# Nanobody substitutions against a putative pterin-4-alpha-carbinolamine dehydratase

The nanobody covered a mostly helical surface of a putative pterin-4-alpha-carbinolamine dehydratase from a Marinimicrobia bacterium, where glutamates and an arginine lay beside nonpolar side chains. All structures and outcomes here were predicted by computer, and none was checked by experiment.

Target sequence: MSCLSENEIQDRLLELNGWNFNENAVRKTFTFETYMESIGFINRLAEIAEEANHHPDMVVGWCRIDVAFTSHDQGGVTLACIQMAKAAESVL

Starting nanobody, the first baseline: QLQLVESGGGLVQAGGSLRLSCTASGSIGSVGWFRQGPGKEREFVAYISGKFGTPYYADSVKGRFTISRDNAKNTLYLQMNSLKSEDTAVYYCAAFDASYAAWDVWGKGTRVTVSS

Modelled complex:
């Protein structure tokens, strides 16, 4: 599985709202009405990420979760990263 | 190829209960329920992890719905209690494919209507 070019990444992100490519990762910030809702999202995302063996980097703020996908093994954004961004949306 | 078949939908009064079933044609990993209400996008309801059997719920149904599975029967259940009109939707069973990191096997859905 090879890294996507920036043009390929941007084309695929057109299918997803709120995701952007910067700092060699696809990223989105999720916001929630309550802190425990944001933690619930983290747990749901963590479980499917573990099953897929492709884990995000996350920054946990107050009612805000910054999510980033990149392939540490490949050194860039792969198709699997885009797939995981879609999967994160599926458990929101 | 894996197939999922939902059953148990119907008409129920608000405050009532329904139990949905989803039978899989083979062994399954993480599986769950999604729903699509009138004029709305499909949304997550609950799933149960394939590895540890841990249940996860959308905040809107937590405390009212219970997901469970019977691995011997390859069957997933959704017990829906304290139903509200906003729970009216077509409920879909879906299986997560770890290789593609996607919910890519879907049933045809079962309709739940909650009347006031």
């Amino acid at each position: 599985m090879s890294c996507l070019s920036e043009n390929e990444i941007q084309d695929r992100l057109l299918e997803l709202n709120g995701w952007n490519f910067n700092e060699n990762a696809v990223r989105k910030t999720f916001t929630f009405e309550t802190y425990m809702e944001s933690i619930g999202f983290i747990n749901r995302l963590a479980e499917i990420a573990e099953e897929a063996n492709h884990h995000p980097d996350m920054v946990v703020g107050w009612c805000r979760i910054d999510v980033a996908f990149t392939s540490h093994d490949q050194g860039g954004v792969t198709l699997a990263c885009i797939q995981m961004a879609k999967a994160a949306e599926s458990v929101l | 190829q894996l197939q999922l078949v939902e059953s148990g939908g119907g008409l129920v009064q608000a405050g009532g209960s329904l139990r949905l079933s989803c039978t899989a044609s083979g062994s399954i990993g993480s599986v769950g329920w999604f729903r699509q209400g009138p004029g709305k996008e499909r949304e997550f309801v609950a799933y149960i992890s394939g590895k540890f059997g841990t249940p996860y719920y959308a905040d809107s149904v937590k405390g009212r719905f219970t997901i469970s599975r019977d691995n011997a029967k390859n069957t997933l259940y959704l017990q829906m209690n304290s139903l509200k009109s906003e729970d009216t939707a077509v409920y879909y069973c879906a299986a997560f494919d770890a290789s593609y990191a996607a919910w890519d096997v879907w049933g045809k859905g079962t309709r739940v209507t909650v009347s006031s």

Numbering runs sequentially along each chain, without an antibody scheme. Residues belong to the binder unless identified as the target's.

Trial 1. Tyr47Thr and Ser49Pro were tested together. Tyr47 had lain against target Arg44, Glu47, Ile48 and Val91, hydrogen-bonding to that arginine's backbone, while Ser49 had hydrogen-bonded to target Glu47. The variant ranked far lower and could not be placed reliably. Threonine probably lacked the ring's reach, and proline could donate no hydrogen bond.

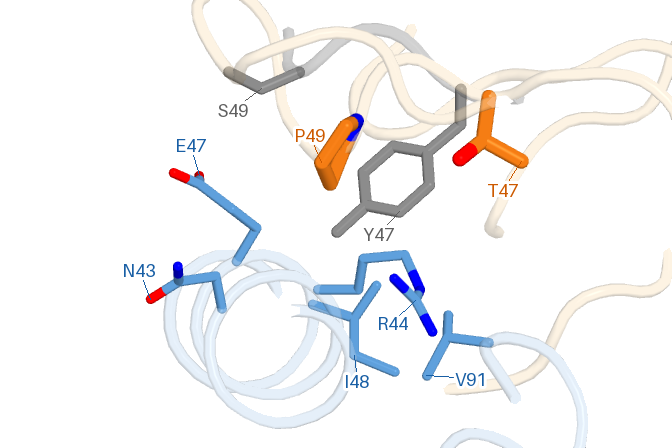
Tyr47Thr and Ser49Pro, with old side chains in gray, new ones in orange, and target residues including Arg44, Glu47 and Ile48 in blue. Dashes in these pictures mark polar contacts in a single prediction; the text goes by what most predictions agree on, which may be fewer bonds.

Trial 2. Gly29Asn, Ala98Val and Ala101Trp enlarged three small residues. Gly29 had grazed target Glu51, Ala98 had rested against it, and Ala101 had touched target Gln83 and Met84. The combination was predicted to be deleterious. No dependable pose emerged, so crowding was only a possible explanation.

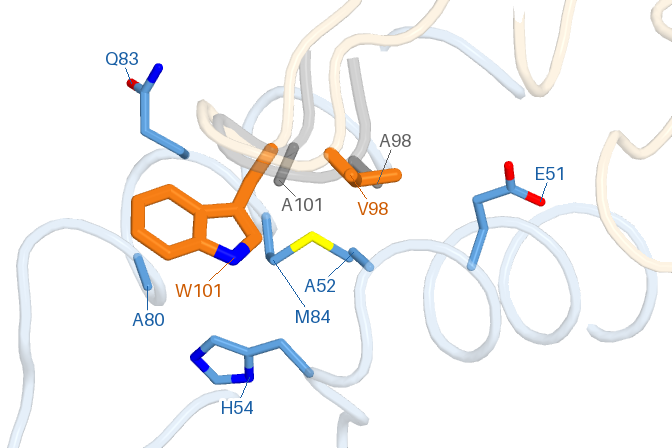
Ala101Trp and Ala98Val near target Glu51, Gln83 and Met84.

Trial 3. Tyr47Met replaced the ring spanning target Arg44, Glu47, Ile48 and Val91, and Ala98Phe replaced the methyl beside target Glu51. The design ranked lower, with its placement uncertain. Losing the tyrosine's hydrogen bond or adding bulk at position 98 could have been responsible.

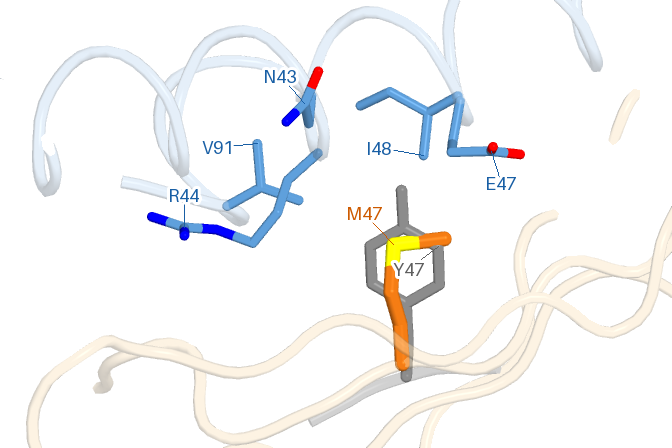
Tyr47Met with target Arg44, Glu47, Ile48 and Val91.

Trial 4. Phe96Met and Ala98Val changed two residues touching target Glu51, with Phe96 also covering target Ile48. The modelled interface deteriorated sharply, leaving no trustworthy contacts. Flexible methionine may have been a poor substitute for a flat ring, or branched valine may have fitted badly.

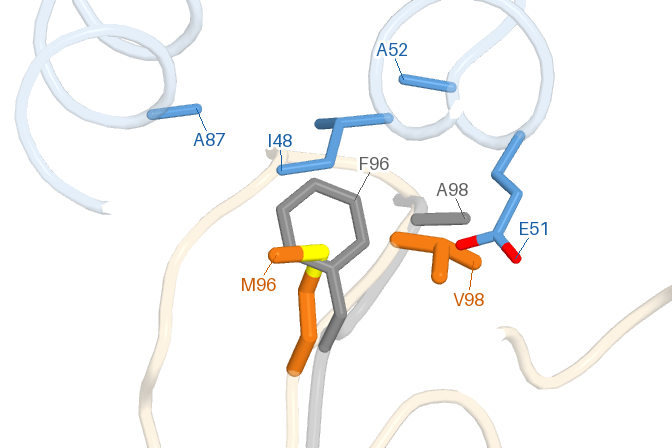
Phe96Met and Ala98Val beside target Ile48, Glu51 and Ala52.

Trial 5. Ser49Lys replaced a hydrogen-bond partner of target Glu47, while Ala101His altered the contact with target Gln83 and Met84. The pair was predicted to be strongly deleterious, and the binding geometry was unresolved. Lysine may have been too long despite its complementary charge, or histidine too polar for its surroundings.

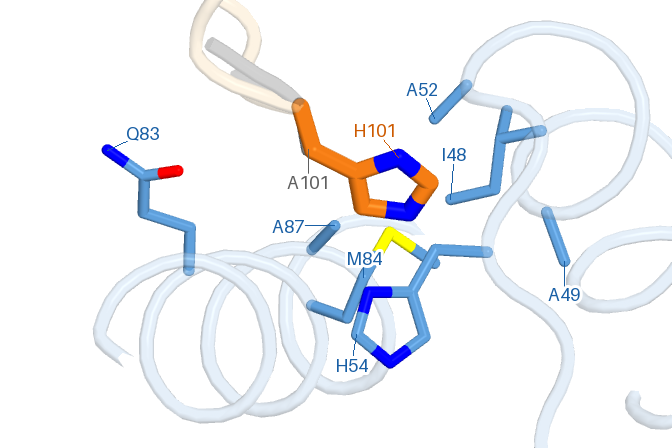
Ala101His, overlaid on the earlier design's pose, near target Ala52, Gln83 and Met84.

Trial 6. Phe52Ser and Ala101Met came next. Phe52 had made no persistent contact, whereas Ala101 had touched target Gln83 and Met84. The modelled interface improved, and this variant became the baseline. Ser52 hydrogen-bonded to target Glu47, Met101 nestled among target Ala52, His54, Ala80 and Met84, and the Tyr100 backbone gained a hydrogen bond to target Gln83. Both the added polar contacts and fuller coverage of a largely nonpolar patch plausibly helped.

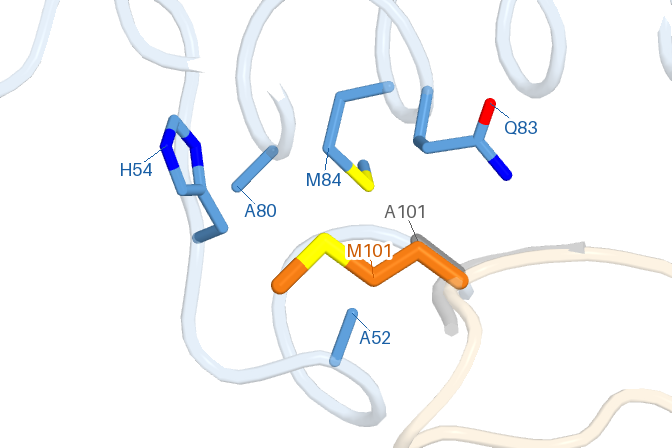
Ala101Met with target Ala52, His54, Ala80, Gln83 and Met84.

Trial 7. Ser30Tyr and Ser52Arg replaced serines that had hydrogen-bonded to target Glu51 and Glu47, respectively. The result ranked far below the baseline. It had no credible pose to inspect, but large side chains may not have fitted where short hydroxyl groups had met the glutamates.

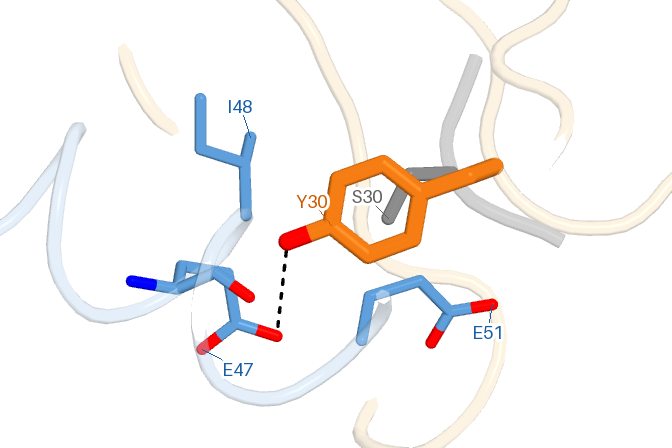
Ser30Tyr near target Glu47, Ile48 and Glu51.

Trial 8. Lys51His, Tyr56Lys and Ala98Leu were combined. Lys51 had formed a salt bridge with target Glu50, and Ala98 had touched target Glu51. Tyr56 had covered target Asn43, Arg44 and Glu47, hydrogen-bonding to the last. A steep fall in rank followed, without a reliable complex. Possible causes included losing the salt bridge, placing a positive charge beside target Arg44, and crowding at position 98.

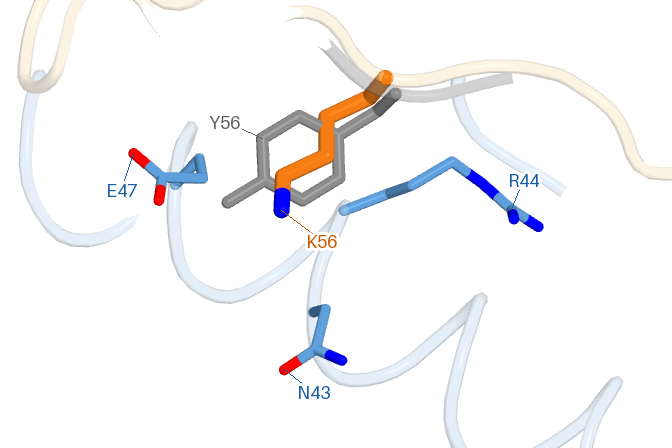
Tyr56Lys beside target Asn43, Arg44 and Glu47.

Trial 9. Tyr47Asp exchanged the ring lying across target Arg44, Glu47, Ile48 and Val91, and Ala102Ser changed a residue that had just brushed target Gln83. The modelled interface deteriorated severely, and its contacts could not be assigned. Aspartate probably sacrificed nonpolar packing while bringing negative charge near target Glu47.

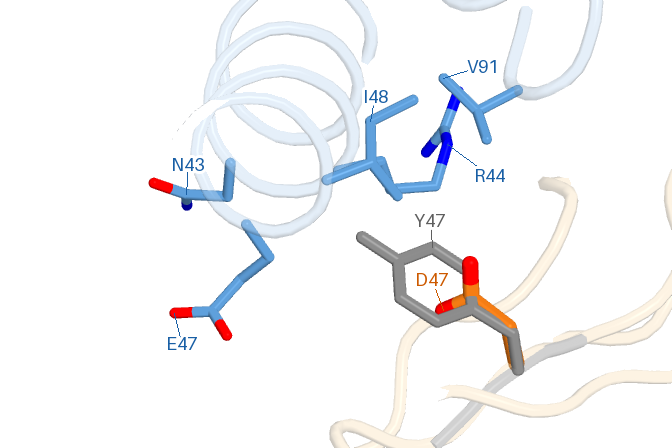
Tyr47Asp, overlaid on the earlier design's pose, with target Arg44, Glu47 and Ile48.

Trial 10. Tyr47Trp and Tyr56Glu replaced two tyrosines that had both contacted target Arg44 and Glu47. The variant ranked lower, and the binder shifted. Trp47 lay against target Arg44 and Val91 and hydrogen-bonded to target Glu47, while Glu56 formed a salt bridge with target Arg44. Other contacts appeared too, but Ser52 and the Tyr57 backbone lost their hydrogen bonds to the target. The rearrangement apparently cost more than it supplied.

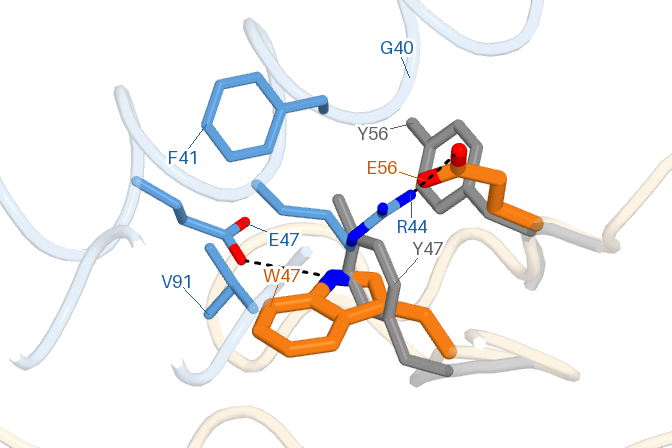
Tyr47Trp and Tyr56Glu near target Arg44, Glu47 and Val91, with the old binder overlaid on the new pose.

Trial 11. Tyr56Leu and Tyr100Leu were introduced. Tyr56 had covered target Asn43, Arg44 and Glu47, with a hydrogen bond to the glutamate, and Tyr100 had bonded through its backbone to target Gln83. Predicted to be strongly beneficial, the pair entered the baseline. Leu56 kept the packing without the hydrogen bond, and Leu100 kept the backbone bond. New hydrogen bonds joined Tyr47 to the backbone of target Ile48 and the Gly50 backbone to target Glu51, although Met101 lost contact with target Ala52. The smaller leucines may have let the binder settle more snugly against the helix.

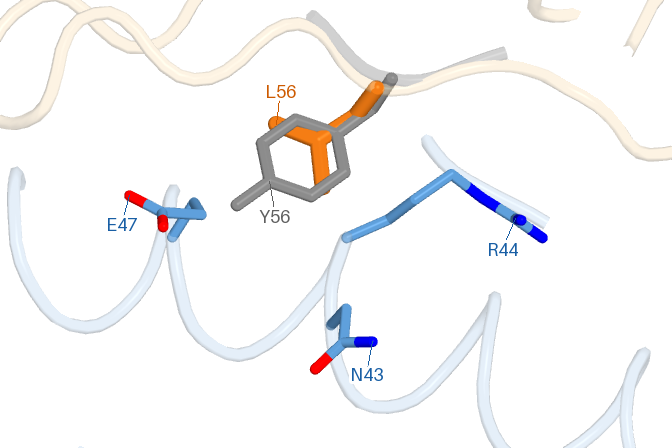
Tyr56Leu beside target Asn43, Arg44 and Glu47.

Trial 12. Ser30Thr, Thr54Asn and Ser99Ala were made together. Ser30 had hydrogen-bonded to target Glu51 through both backbone and side chain, Thr54 had skimmed target Glu47, and Ser99 had lacked a consistent partner. The design ranked higher and became the baseline. Thr30 kept the side-chain bond and added packing on target Glu51, Asn54 hydrogen-bonded to target Glu47, and Ala99 remained unengaged. Lys51 gained hydrogen bonds to target Glu50 and Glu51, and Phe96 gained packing on target Ile48. A richer network around the glutamates likely contributed, though no substitution was isolated.

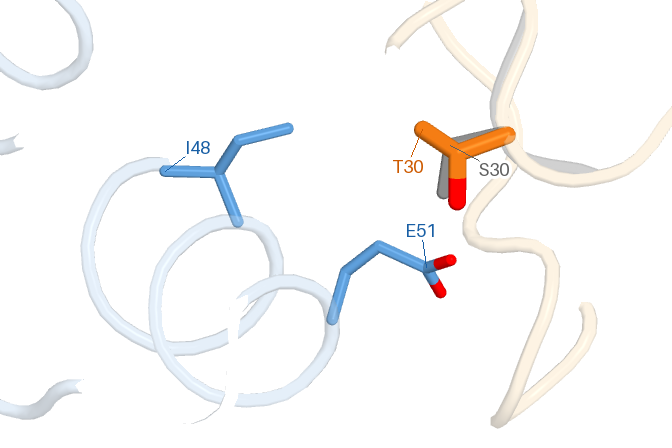
Ser30Thr near target Ile48 and Glu51.

Trial 13. Phe96Leu and Met101Val shrank two nonpolar residues. In this baseline, Phe96 had covered target Ile48, Glu51 and Ala52, and Met101 had reached target Ala52, His54, Ala80, Gln83 and Met84. The modelled interface deteriorated. Leu96 made only glancing contacts, Val101 fell short of target His54 and Ala80, and Tyr47 and Leu100 each lost a hydrogen bond. The smaller side chains seemed to underfill this patch.

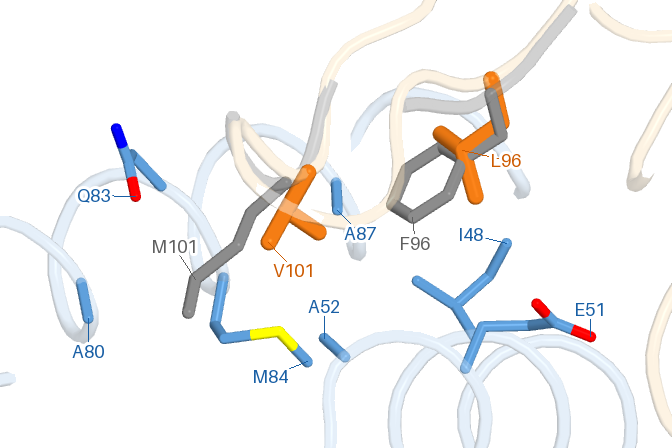
Met101Val and Phe96Leu with target Ile48, Ala52, Gln83 and Met84.

Trial 14. Ser52Gly, Asn54Thr and Met101Ala replaced two hydrogen-bond donors to target Glu47 and the methionine between target His54 and Met84. Together they were predicted to be deleterious. Gly52 had no lasting contact, Thr54 merely rested on target Glu47, and Ala101 reached only target Gln83 and Met84. Ser49 also lost its bond to that glutamate. Thinner hydrogen bonding and reduced packing could each have mattered.

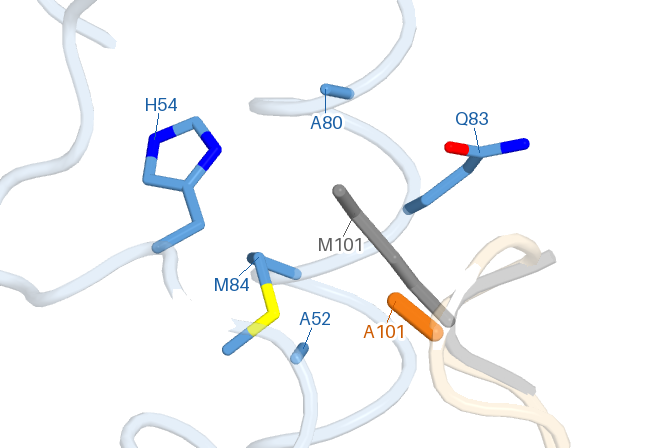
Met101Ala with target Ala52, His54, Ala80, Gln83 and Met84.

Trial 15. Tyr47Asn was paired with Gly50Lys. Besides its broad packing, Tyr47 had hydrogen-bonded to the backbones of target Arg44 and Ile48, while Gly50 had lightly touched target Glu51. This design ranked much lower. Asn47 only grazed target Ile48, Lys50 found no stable partner, and Ser49 and Lys51 lost contacts. Asparagine was probably too short, and the added lysine may have disturbed its neighbors.

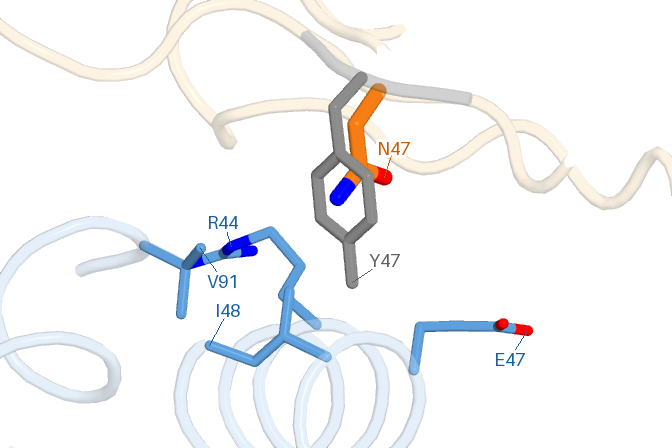
Tyr47Asn near target Arg44, Glu47, Ile48 and Val91.

Trial 16. Tyr47Ser, Ser49Arg and Ala98Leu changed the ring bonded to target Arg44 and Ile48, a serine bonded to target Glu47, and an alanine brushing target Glu51 and Ala52. The modelled interface deteriorated greatly, and no convincing arrangement was found. A gap at position 47 or excess bulk at 49 or 98 might have been the cause.

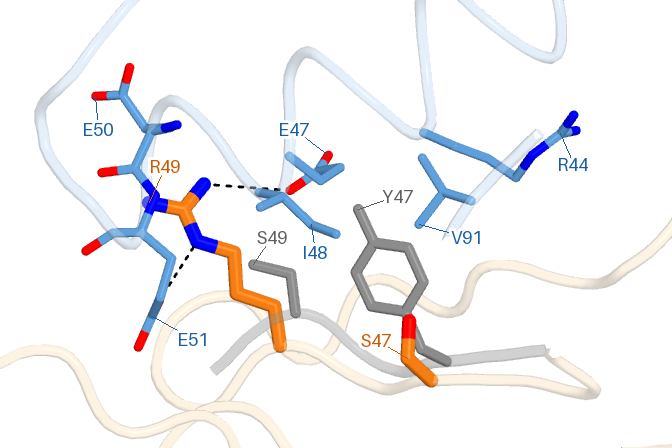
Ser49Arg and Tyr47Ser with target Arg44, Glu47, Ile48 and Glu51.

The best design came from trial 12 and carried Ser30Thr, Phe52Ser, Thr54Asn, Tyr56Leu, Ser99Ala, Tyr100Leu and Ala101Met. It ranked far higher than the starting nanobody, with a confidently predicted interface.

Final sequence: QLQLVESGGGLVQAGGSLRLSCTASGSIGTVGWFRQGPGKEREFVAYISGKSGNPLYADSVKGRFTISRDNAKNTLYLQMNSLKSEDTAVYYCAAFDAALMAWDVWGKGTRVTVSS

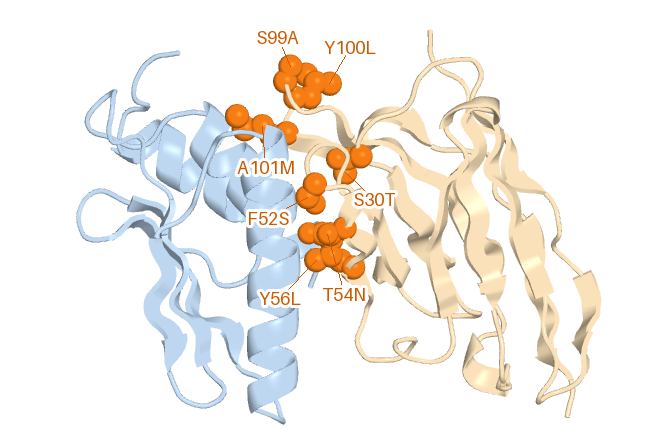
The final complex, with the target pale blue, the binder pale orange, and side chains differing from the start as orange spheres.

Against this target, the predictions favored compact hydrogen-bond donors facing the glutamates: Ser49, Ser52 and Asn54 at target Glu47, and Thr30 at target Glu51. They also favored Tyr47, whose ring provided packing while its hydroxyl reached the target's helical backbone. Nonpolar coverage came from Leu56 beside target Arg44, aromatic Phe96 over target Ile48, and long, flexible Met101 between target His54 and Met84.

The predictions disfavored every variant that replaced Tyr47 or Phe96, enlarged Ala98, or put a charge at position 49, 50, 52 or 56, even a charge complementary to the nearby target surface. Because substitutions always came in groups, each single-position preference remained an inference.